The target is ubiquitinyl hydrolase 1 from Haemonchus placei, or possibly one domain of it.

Target sequence: MFASQVNSCLADGHQHDASEFQLFLLDALHEDTNQVTKRISFEQNYKGGSQIMNDAKDYEKKSRLFSCSPVNKIFNLQTVSELSCTACGEQSATFEECSLITVELPEHASRTSLHHCLSSHFSQTTLDGDCRWNCPKCRAPKPASRLTKLWSLPPVVVVHLKRFSMENGDYAKNTMPVEFDPGRLDLSEYLHEYSPESAEPYRLYAVTVGLVHLASSLSITHGM

Starting binder sequence: MKVSPSDPNFLFDFKPPDEEILGDAEILRKLLKRYLEEFGGDFSEDDKEIIEILIRLLEKIRKS

Backbone model:
């Protein structure tokens, strides 16, 4: 199982984003330790809003029927994304389980901060144009507001800065400086207001570096 | 102490684990060591570093 996944991941001989390897690795660990022997996907049909607490309980119950491993318990966070139709106000909520928070860097700055990147990541956006939401009440594609918040937090949080992108078929690396406080990462402001989670500040343990083309590698001492 | 601004970053943060997680951390730590032993020749040095960081982090969870 793992051997074939390693061959598939490394077959092209090119360098890859460190997040890609970490996701591959966590998926392999999950597969090798998953107590659930059969996977049955379920479709979410949650309204959110005033129902969000009941939605979250139902999601947790069902998700554990499909996946339960040490990886889920140590690395996985949950997010909830709420959509609201701008035409009729119909809402929808979707829970997702992730092992990384992947944040974008701003396009037109000489430097930024992790706080800015996280704040932008969790800010409200609009789905419109080619990405409209098919509103179940209107039964048609409609513009919608989208807001994603944290719902649960794991013992280990991984934040991935998206420095690599595809430009005309080639990888490009964004080298913008990103400032942050290694002694304190407070994620509580990104929790959904109804989440029962209590978020204590996190401290940086380690930093890893992805590679693109002439990728640079940065190894940071643990125990910061 | 600060990470070079030109590099991609992972921030690993630590929340005190409950006791159930200590056993989970040991399971993952042992598996990661086996992956490194059995397939380490196929990993780049940067990928090996990711594995080693995770191993040390999981060991630290057990000791907290």
């Amino acid at each position: 199982m793992f051997a074939s996944q390693v061959n598939s991941c490394l077959a092209d001989g090119h360098q890859h984003d460190a997040s890609e390897f970490q996701l591959f690795l966590l998926d392999a660990l999950h597969e090798d330790t998953n107590q659930v022997t059969k996977r049955i996907s379920f479709e979410q049909n949650y309204k959110g809003g005033s129902q969000i607490m009941n939605d979250a309980k139902d999601y947790e119950k069902k998700s554990r029927l499909f996946s339960c491993s040490p990886v889920n318990k140590i690395f996985n966070l949950q997010t909830v994304s709420e959509l609201s139709c701008t035409a009729c106000g119909e809402q929808s909520a979707t829970f997702e389980e992730c092992s990384l928070i992947t944040v974008e860097l701003p396009e037109h700055a000489s430097r930024t901060s992790l706080h800015h990147c996280l704040s932008s990541h969790f800010s409200q956006t609009t789905l419109d144009g080619d990405c409209r939401w098919n509103c179940p009440k209107c039964r048609a594609p409609k513009p919608a507001s989208r807001l994603t918040k944290l719902w649960s937090l794991p013992p280990v949080v991984v934040v991935h800065l998206k420095r690599f992108s595809m430009e005309n078929g080639d990888y490009a690396k964004n080298t913008m400086p990103v400032e942050f406080d290694p002694g304190r990462l407070d994620l509580s402001e990104y929790l959904h207001e109804y989440s029962p989670e209590s978020a204590e500040p996190y401290r940086l343990y380690a930093v890893t570096v992805g590679l693109v083309h002439l990728a640079s590698s940065l190894s940071i001492t643990h125990g910061m | 102490m600060k990470v070079s601004p030109s590099d991609p970053n992972f921030l690993f943060d630590f929340k005190p684990p409950d006791e159930e997680i200590l056993g989970d951390a040991e399971i993952l730590r042992k598996l990661l060591k086996r992956y490194l032993e059995e397939f380490g020749g196929d990993f780049s040095e940067d990928d090996k570093e990711i594995i080693e960081i995770l191993i040390r982090l999981l060991e630290k969870i057990r000791k907290s």

All structures here are computer models, and every effect on binding is predicted from them rather than measured.

## Round 1: F10→N, F39→Y, D47→E

In the starting binder, the first incumbent, strand residue F10 lies against target A18, S19, Q22, L100, V158 and T208. Binder F39, in the first helix, touches target F2 and A3, while D47, in the second, meets target F21 and hydrogen-bonds to H16.

The three mutations are probably a neutral change, and the incumbent stays. Y39 keeps its partners, E47 retains only F21, and N10 has no lasting contact. The binder shifts and reaches target V209, which may offset the lost aromatic packing.

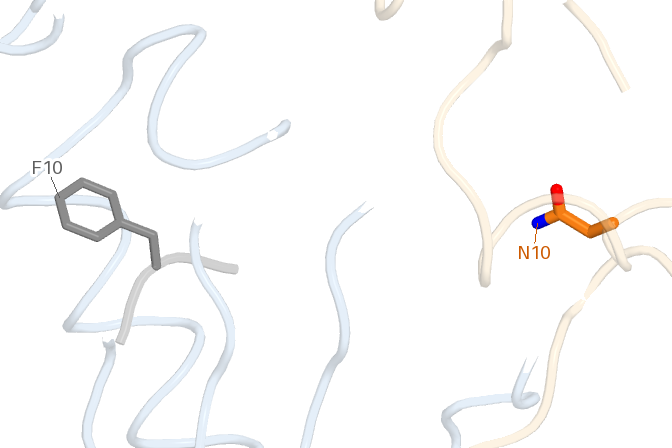
F10→N, with the old binder laid onto the new pose and no target residue near enough to draw; close-ups show old side chains gray, new ones orange and target residues blue. Dashes in these pictures mark polar contacts in a single prediction; some don't hold up in repeat predictions, and the text doesn't count them.

## Round 2: D7→G, F43→W, D47→E, R56→G

Binder F43, between the helices, packs against target F2, V6 and F21, and D47 also meets F21. Binder D7 only grazes target V209 and L218, as R56 does Y205.

Relative to the incumbent, the predicted interaction is neither stronger nor weaker, so nothing is kept. W43 trades target F2 and V6 for L218, and E47 trades H16 for V212. These exchanges may balance, while the glycines replace residues with little contact to lose.

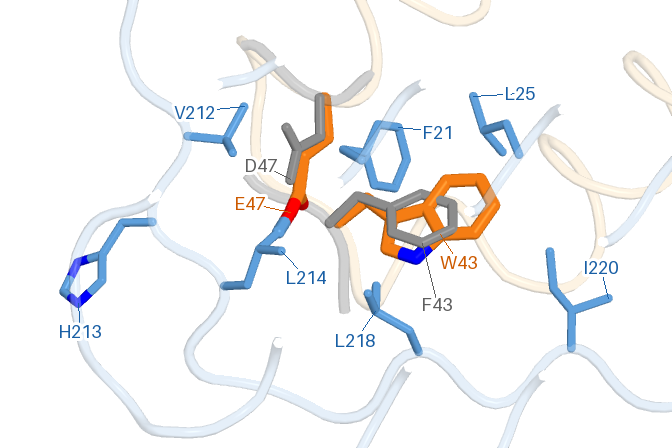
F43→W and D47→E, with target F21, V212 and L218.

## Round 3: D13→F, P16→K, I21→V

Binder D13, on the strand, touches target Y202 and R203, hydrogen-bonding to the latter's backbone. In the following loop, P16 has no stable partner and I21 brushes target K73, I74 and P155.

As a result of these mutations, predicted affinity increases, and the variant becomes the incumbent. The pose shifts, and F13 enters a pocket formed by target L114, V157, V159, L185, Y202, R203 and L204, pairing its backbone with V157. V21 settles against target K73 and I74, while K16 remains free. Burying a ring where an aspartate would fit poorly is the likeliest benefit, although it is not tested alone.

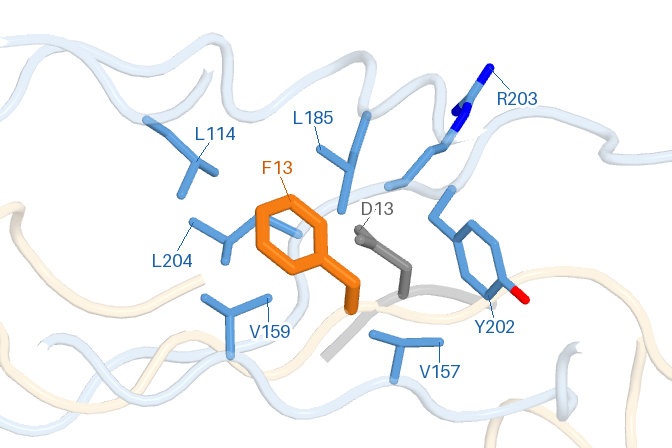
D13→F, with target L114, V157, V159, L185 and Y202 to L204.

## Round 4: K2→R, D24→L, L32→F

Binder D24, in the first helix, rests on target P70 and I74 and forms a salt bridge with K73. Binder L32 packs against target L25 and L29, and K2 has no regular partner.

Judged against the incumbent, the variant's modelled hold is much looser, and it is discarded. L24 cannot form the salt bridge, F32 keeps the same partners, and R2 skims target F180. Binder I27 and Y35 also lose interactions, suggesting that the missing charge, the bulkier ring or both unsettle the helix.

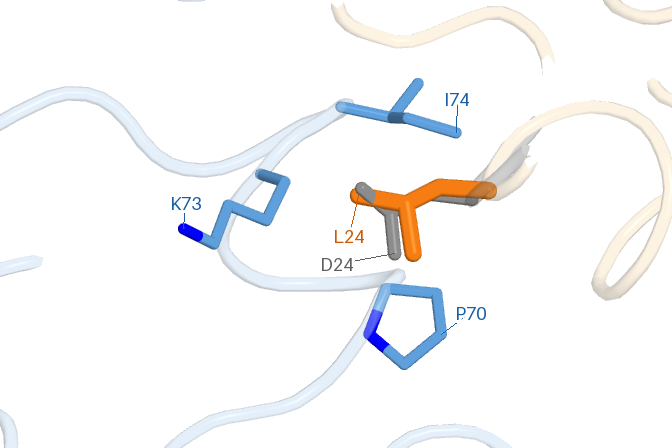
D24→L, with target P70, K73 and I74.

## Round 5: N9→F, F10→D, K15→E, D46→E

Binder N9 pairs its backbone with target L161 and T208, and F10 touches A18, S19, Q22, H160 and T208. Binder K15 contacts target P155 and Y202 and forms a salt bridge with E197, while D46 touches L211.

This variant is probably a better binder, and all four mutations are carried forward. F9 packs against target F180, V207 and V209. D10 takes over the backbone pairing with L161 and T208, despite the like charge of target D17 nearby. E15 pairs with target R203, and E46 has no steady partner.

The strand has in effect slid by one residue: F14 now fills the pocket that held F13, and K16 inherits the salt bridge. The gain plausibly comes from this register, which gives binder F9, F12, F13 and F14 each a nonpolar surface to cover.

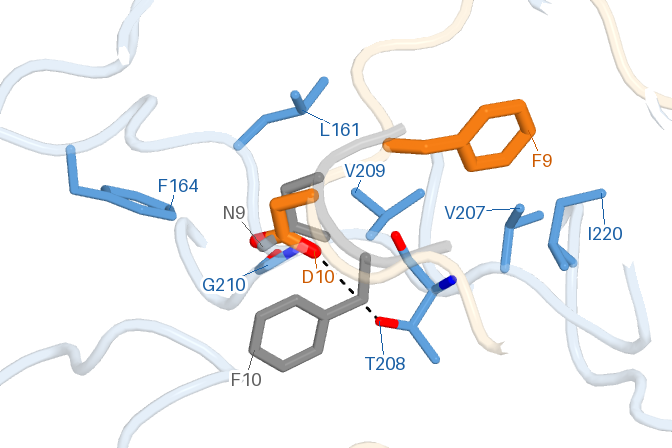
F10→D and N9→F, with target L161, V207, T208 and V209.

## Round 6: L31→M, F39→W, L57→F

Binder L31 touches target L29, F39 covers F2 and A3, and L57, in the second helix, lies against V156 and Y205.

Relative to the incumbent, these mutations make the predicted interaction much weaker and are dropped. All three positions keep their partners, with M31 also reaching target D32 and F57 hydrogen-bonding through its backbone to Y205. The contacts do not readily explain the loss, though larger rings could crowd the helices.

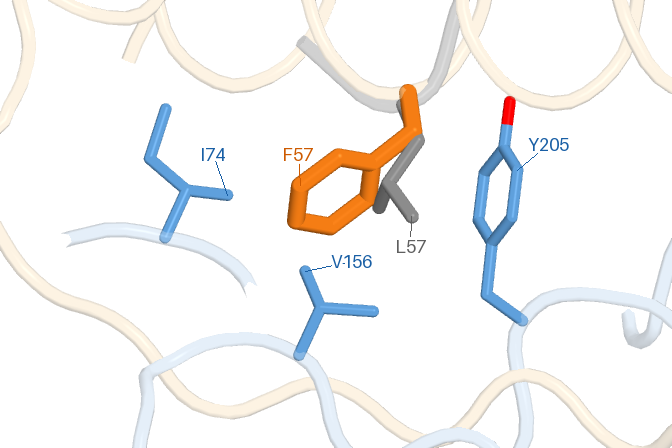
L57→F, with target I74, V156 and Y205.

## Round 7: P5→I, D7→Q, D42→F

Binder P5 pairs its backbone with target V178 and touches E179. Binder D7 scarcely reaches target R163, and D42 rests on V6.

Predicted affinity holds after these mutations, and the incumbent stands. I5 moves to target F180, Q7 grazes V209, and F42 stays on V6. Added hydrophobicity seems to achieve little at these peripheral positions.

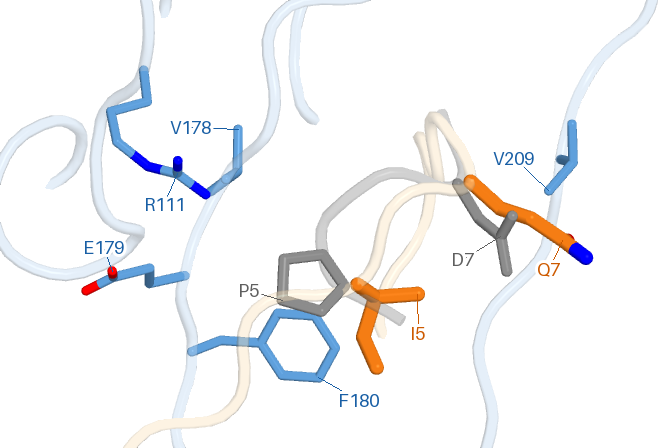
P5→I and D7→Q, with target V178, E179, F180 and V209.

## Round 8: D10→N, E15→L, R56→G

Binder D10 hydrogen-bonds to target L161 and T208 near the acidic D17. Binder E15 pairs its backbone with target R203, and R56 brushes Y205.

Judged against the incumbent, the modelled hold is neither firmer nor looser, so the mutations are not retained. N10 removes the charge repulsion, and both it and L15 preserve the backbone pairing. These positions appear to contribute mainly through their main chain.

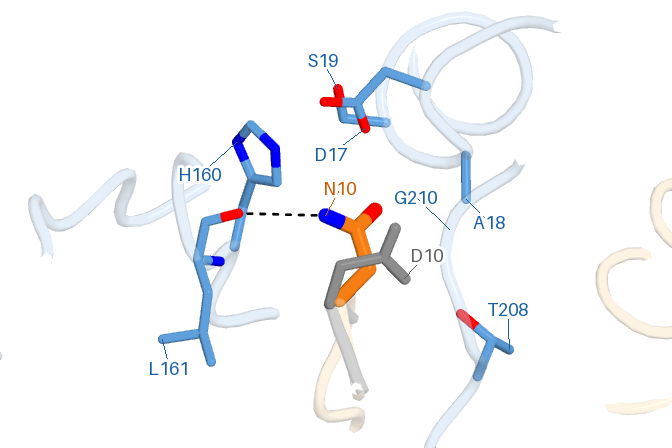
D10→N, with target D17, L161, T208 and G210.

## Round 9: K2→I, P5→Y, F9→Y, F43→W

Binder K2 grazes target I220, P5 meets V178 and E179, F9 covers F180, V207 and V209, and F43 covers F2, V6 and F21.

The change is probably neutral, leaving the incumbent in place. Y9 reproduces the phenylalanine's contacts, Y5 lies on target E179 and F180, W43 keeps V6 and F21, and I2 is free. Positions 9 and 43 seem to accept alternative aromatic rings.

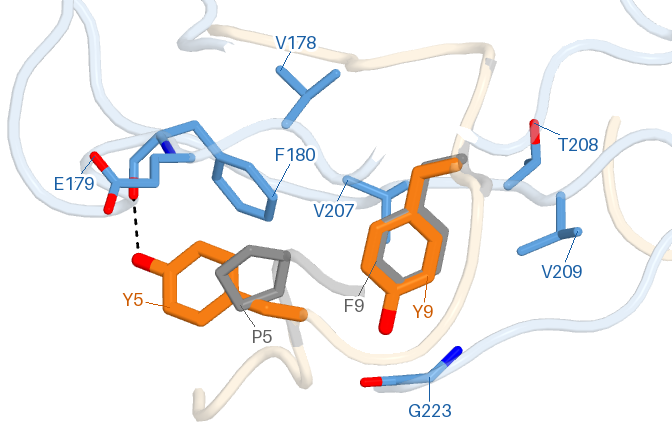
F9→Y and P5→Y, with target E179, F180, V207 and V209.

## Round 10: M1→L, F14→H, L31→I

Binder F14 occupies the pocket lined by target L114, V157, V159 and L185. Binder M1 touches target H222, and L31 touches L29.

Relative to the incumbent, the predicted interaction is far weaker, and the variant is rejected. I31 keeps its partner and L1 skims target E179 and F180, but H14 leaves the pocket for R203 and Y205 as the pose shifts. Histidine is probably too polar to anchor the strand there.

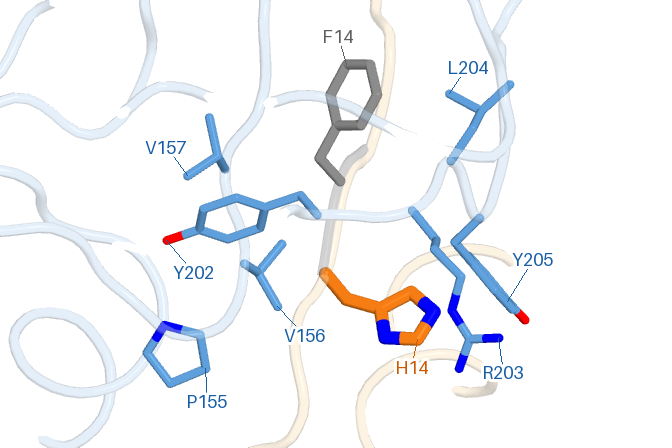
F14→H, with target V157 and Y202 to Y205.

## Round 11: L28→E, L32→F, I53→R

Binder L28 sits among target L29, P70, V71 and F75, with L32 nearby on L25 and L29. Binder I53 lies against target Y205 and A206.

As a result of these mutations, predicted affinity falls sharply, and the incumbent remains. The variant cannot be placed reliably, so its contacts are unknown. Charges on both nonpolar helix faces would be costly to bury, and L32→F, shared with round 4, may add to the penalty.

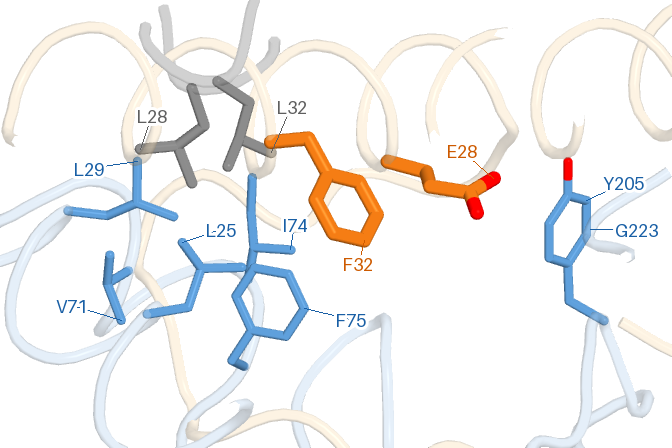
L28→E and L32→F, with the variant laid onto the earlier pose beside target L25, L29, V71 and F75.

## Round 12: F13→L, D18→E, F43→A

Binder F13 now packs against target Q22, V158 and A206, pairing its backbone with Y205 and A206. Binder D18 touches target P155, and F43 covers F2, V6 and F21.

Judged against the incumbent, the modelled hold is looser, and the variant is set aside. E18 keeps its contact, but L13 packs only against target V158, and A43 merely brushes L10. Either lost ring could account for the decline.

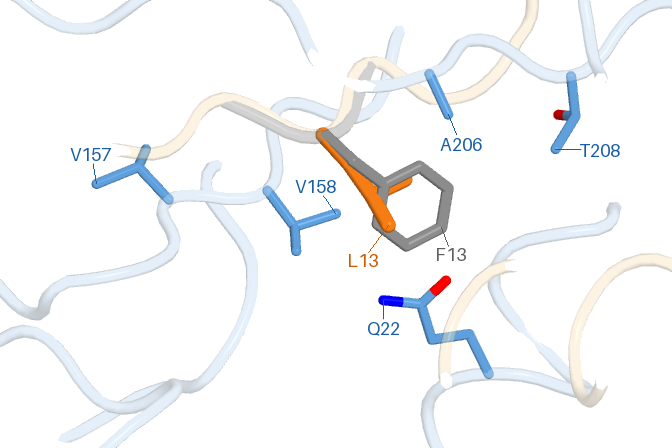
F13→L, with target Q22, V158 and A206.

## Round 13: F13→R, E46→Q, R56→Q

Binder F13 again starts against target Q22, V158 and A206, while E46 has no fixed partner and R56 skims Y205.

This is probably a much worse binder and is not kept. R13 hydrogen-bonds to target Q22 and T208, Q46 reaches V209 and L211, and Q56 changes little. Binder K16 loses its salt bridge to target E197. The new hydrogen bonds apparently cannot repay placing a charge where a ring was packed.

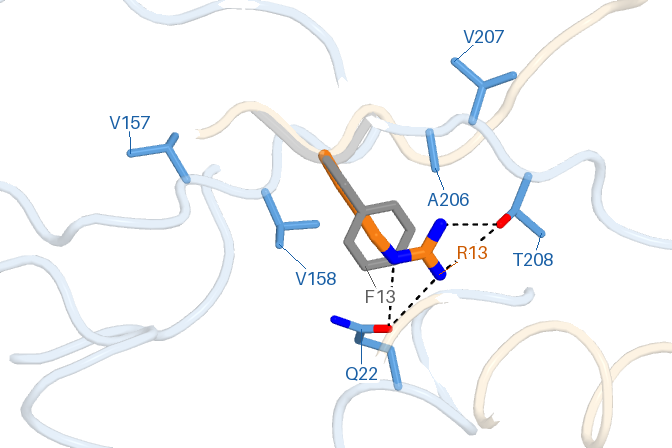
F13→R, with target Q22, V158, A206 and T208.

## Round 14: D10→E, F14→Y, L58→F

Binder D10 pairs with target L161 and T208, F14 fills the pocket by L114 and L185, and L58 rests on I74 and F75.

Relative to the incumbent, the predicted interaction is neither stronger nor weaker, so none is adopted. E10 gains a salt bridge to target K173 but remains near D17, and F58 keeps its partners. Y14 stays in the pocket and hydrogen-bonds to the backbone of target D181, which may explain why its hydroxyl is tolerated.

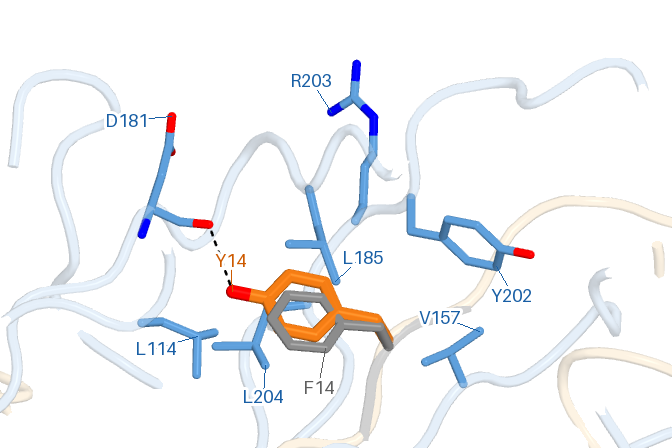
F14→Y, with target L114, D181, L185 and Y202 to L204.

## Round 15: K16→P, D24→E, D42→K, L57→I

Binder K16 pairs its backbone with target P155, touches Y202 and forms a salt bridge with E197. Binder D24 bridges to target K73, D42 touches V6, and L57 meets V156 and Y205.

Predicted affinity decreases greatly with these mutations, and the incumbent stays. E24, K42 and I57 preserve their partners, and K42 adds a hydrogen bond to target N7. P16 loses both the backbone bond and the salt bridge. Lacking an amide hydrogen and a charge, proline is the leading suspect, though β-branched I57 may also strain its helix.

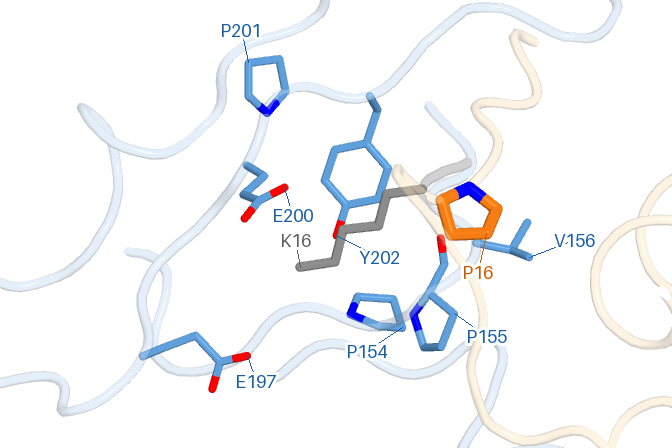
K16→P, with target P155, E197 and Y202.

## Round 16: P8→D, D10→E, D18→G, E46→A

Binder P8 nestles against target R163, K173, T175 and V209. Binder D10 pairs with target L161 and T208, D18 touches P155, and E46 is free.

Judged against the incumbent, the modelled hold is looser, and the variant is dropped. D8 gains a salt bridge to target K173 but loses R163 and T175. E10 keeps its pairing, G18 loses contact, and A46 grazes target A215. Since D10→E appears tolerated in round 14, lost packing and added flexibility at positions 8 and 18 are likelier causes.

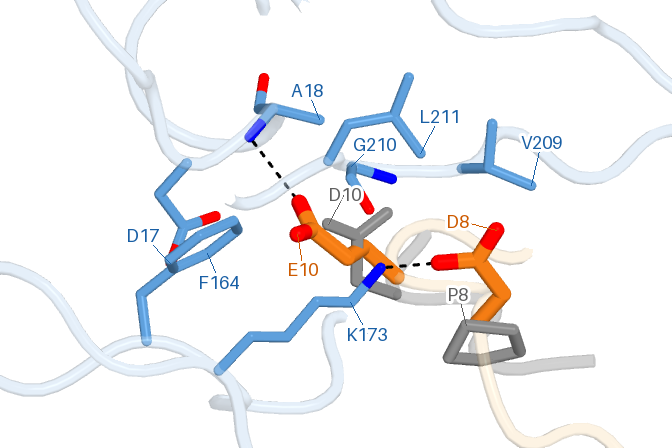
D10→E and P8→D, with target D17, F164, K173 and V209.

## Round 17: F12→Y, F14→I, V21→E, L57→H

Binder F12 packs among target L161, F180, L204 and V207, and F14 fills the neighboring pocket. Binder V21 touches target I74 and P155, and L57 touches V156 and Y205.

The variant is probably a far worse binder and is rejected. Y12 and H57 keep their partners, but I14 no longer reaches target L114 or V159, and E21 loses contact. An underfilled pocket and added polarity at nonpolar sites may both contribute.

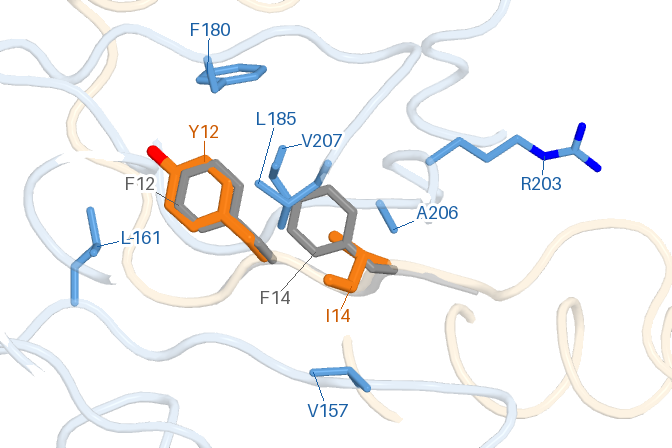
F14→I and F12→Y, with target V157, L161, F180, L185 and V207.

## What the target favors

The best design is the incumbent from round 5, carrying N9→F, F10→D, D13→F, K15→E, P16→K, I21→V and D46→E. Its interface is modelled with confidence, and it is predicted to bind far better than the starting design.

Final binder sequence: MKVSPSDPFDLFFFEKPDEEVLGDAEILRKLLKRYLEEFGGDFSEEDKEIIEILIRLLEKIRKS

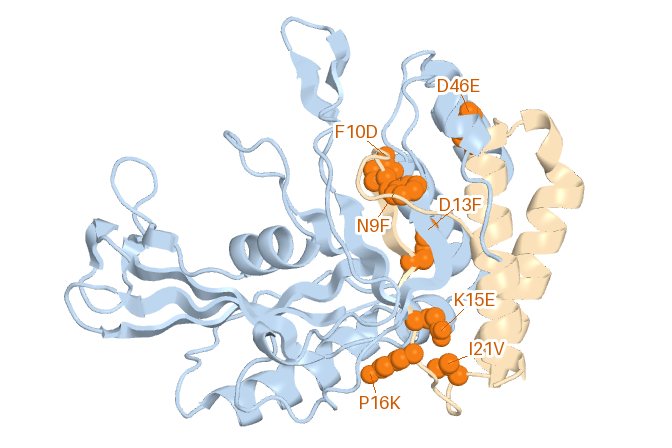
The final complex, with the target pale blue, the binder pale orange and side chains that differ from the start as orange spheres.

The predictions favor an aromatic binder strand paired with the target's strands around V157 to L161 and R203 to T208, although no mutation is tested alone. Binder position 14 suits phenylalanine or tyrosine in the L114 and L185 pocket, as does position 9 against target F180 and V207. Phenylalanine is preferred at 12 and 13. Positions 10 and 15 tolerate other side chains while their backbone pairing survives.

Around the strand, the models favor binder P8, a lysine at 16 facing target E197, and an acid at 24 facing target K73. The helices need aliphatic residues at 28, 32, 53 and 57, with an aromatic at 43 between them, to cover the target's nonpolar surface around F21, L25, L29, F75 and Y205. The predictions argue against charges at 13, 28 and 53, histidine or isoleucine at 14, proline at 16, and rings at 32 or 57.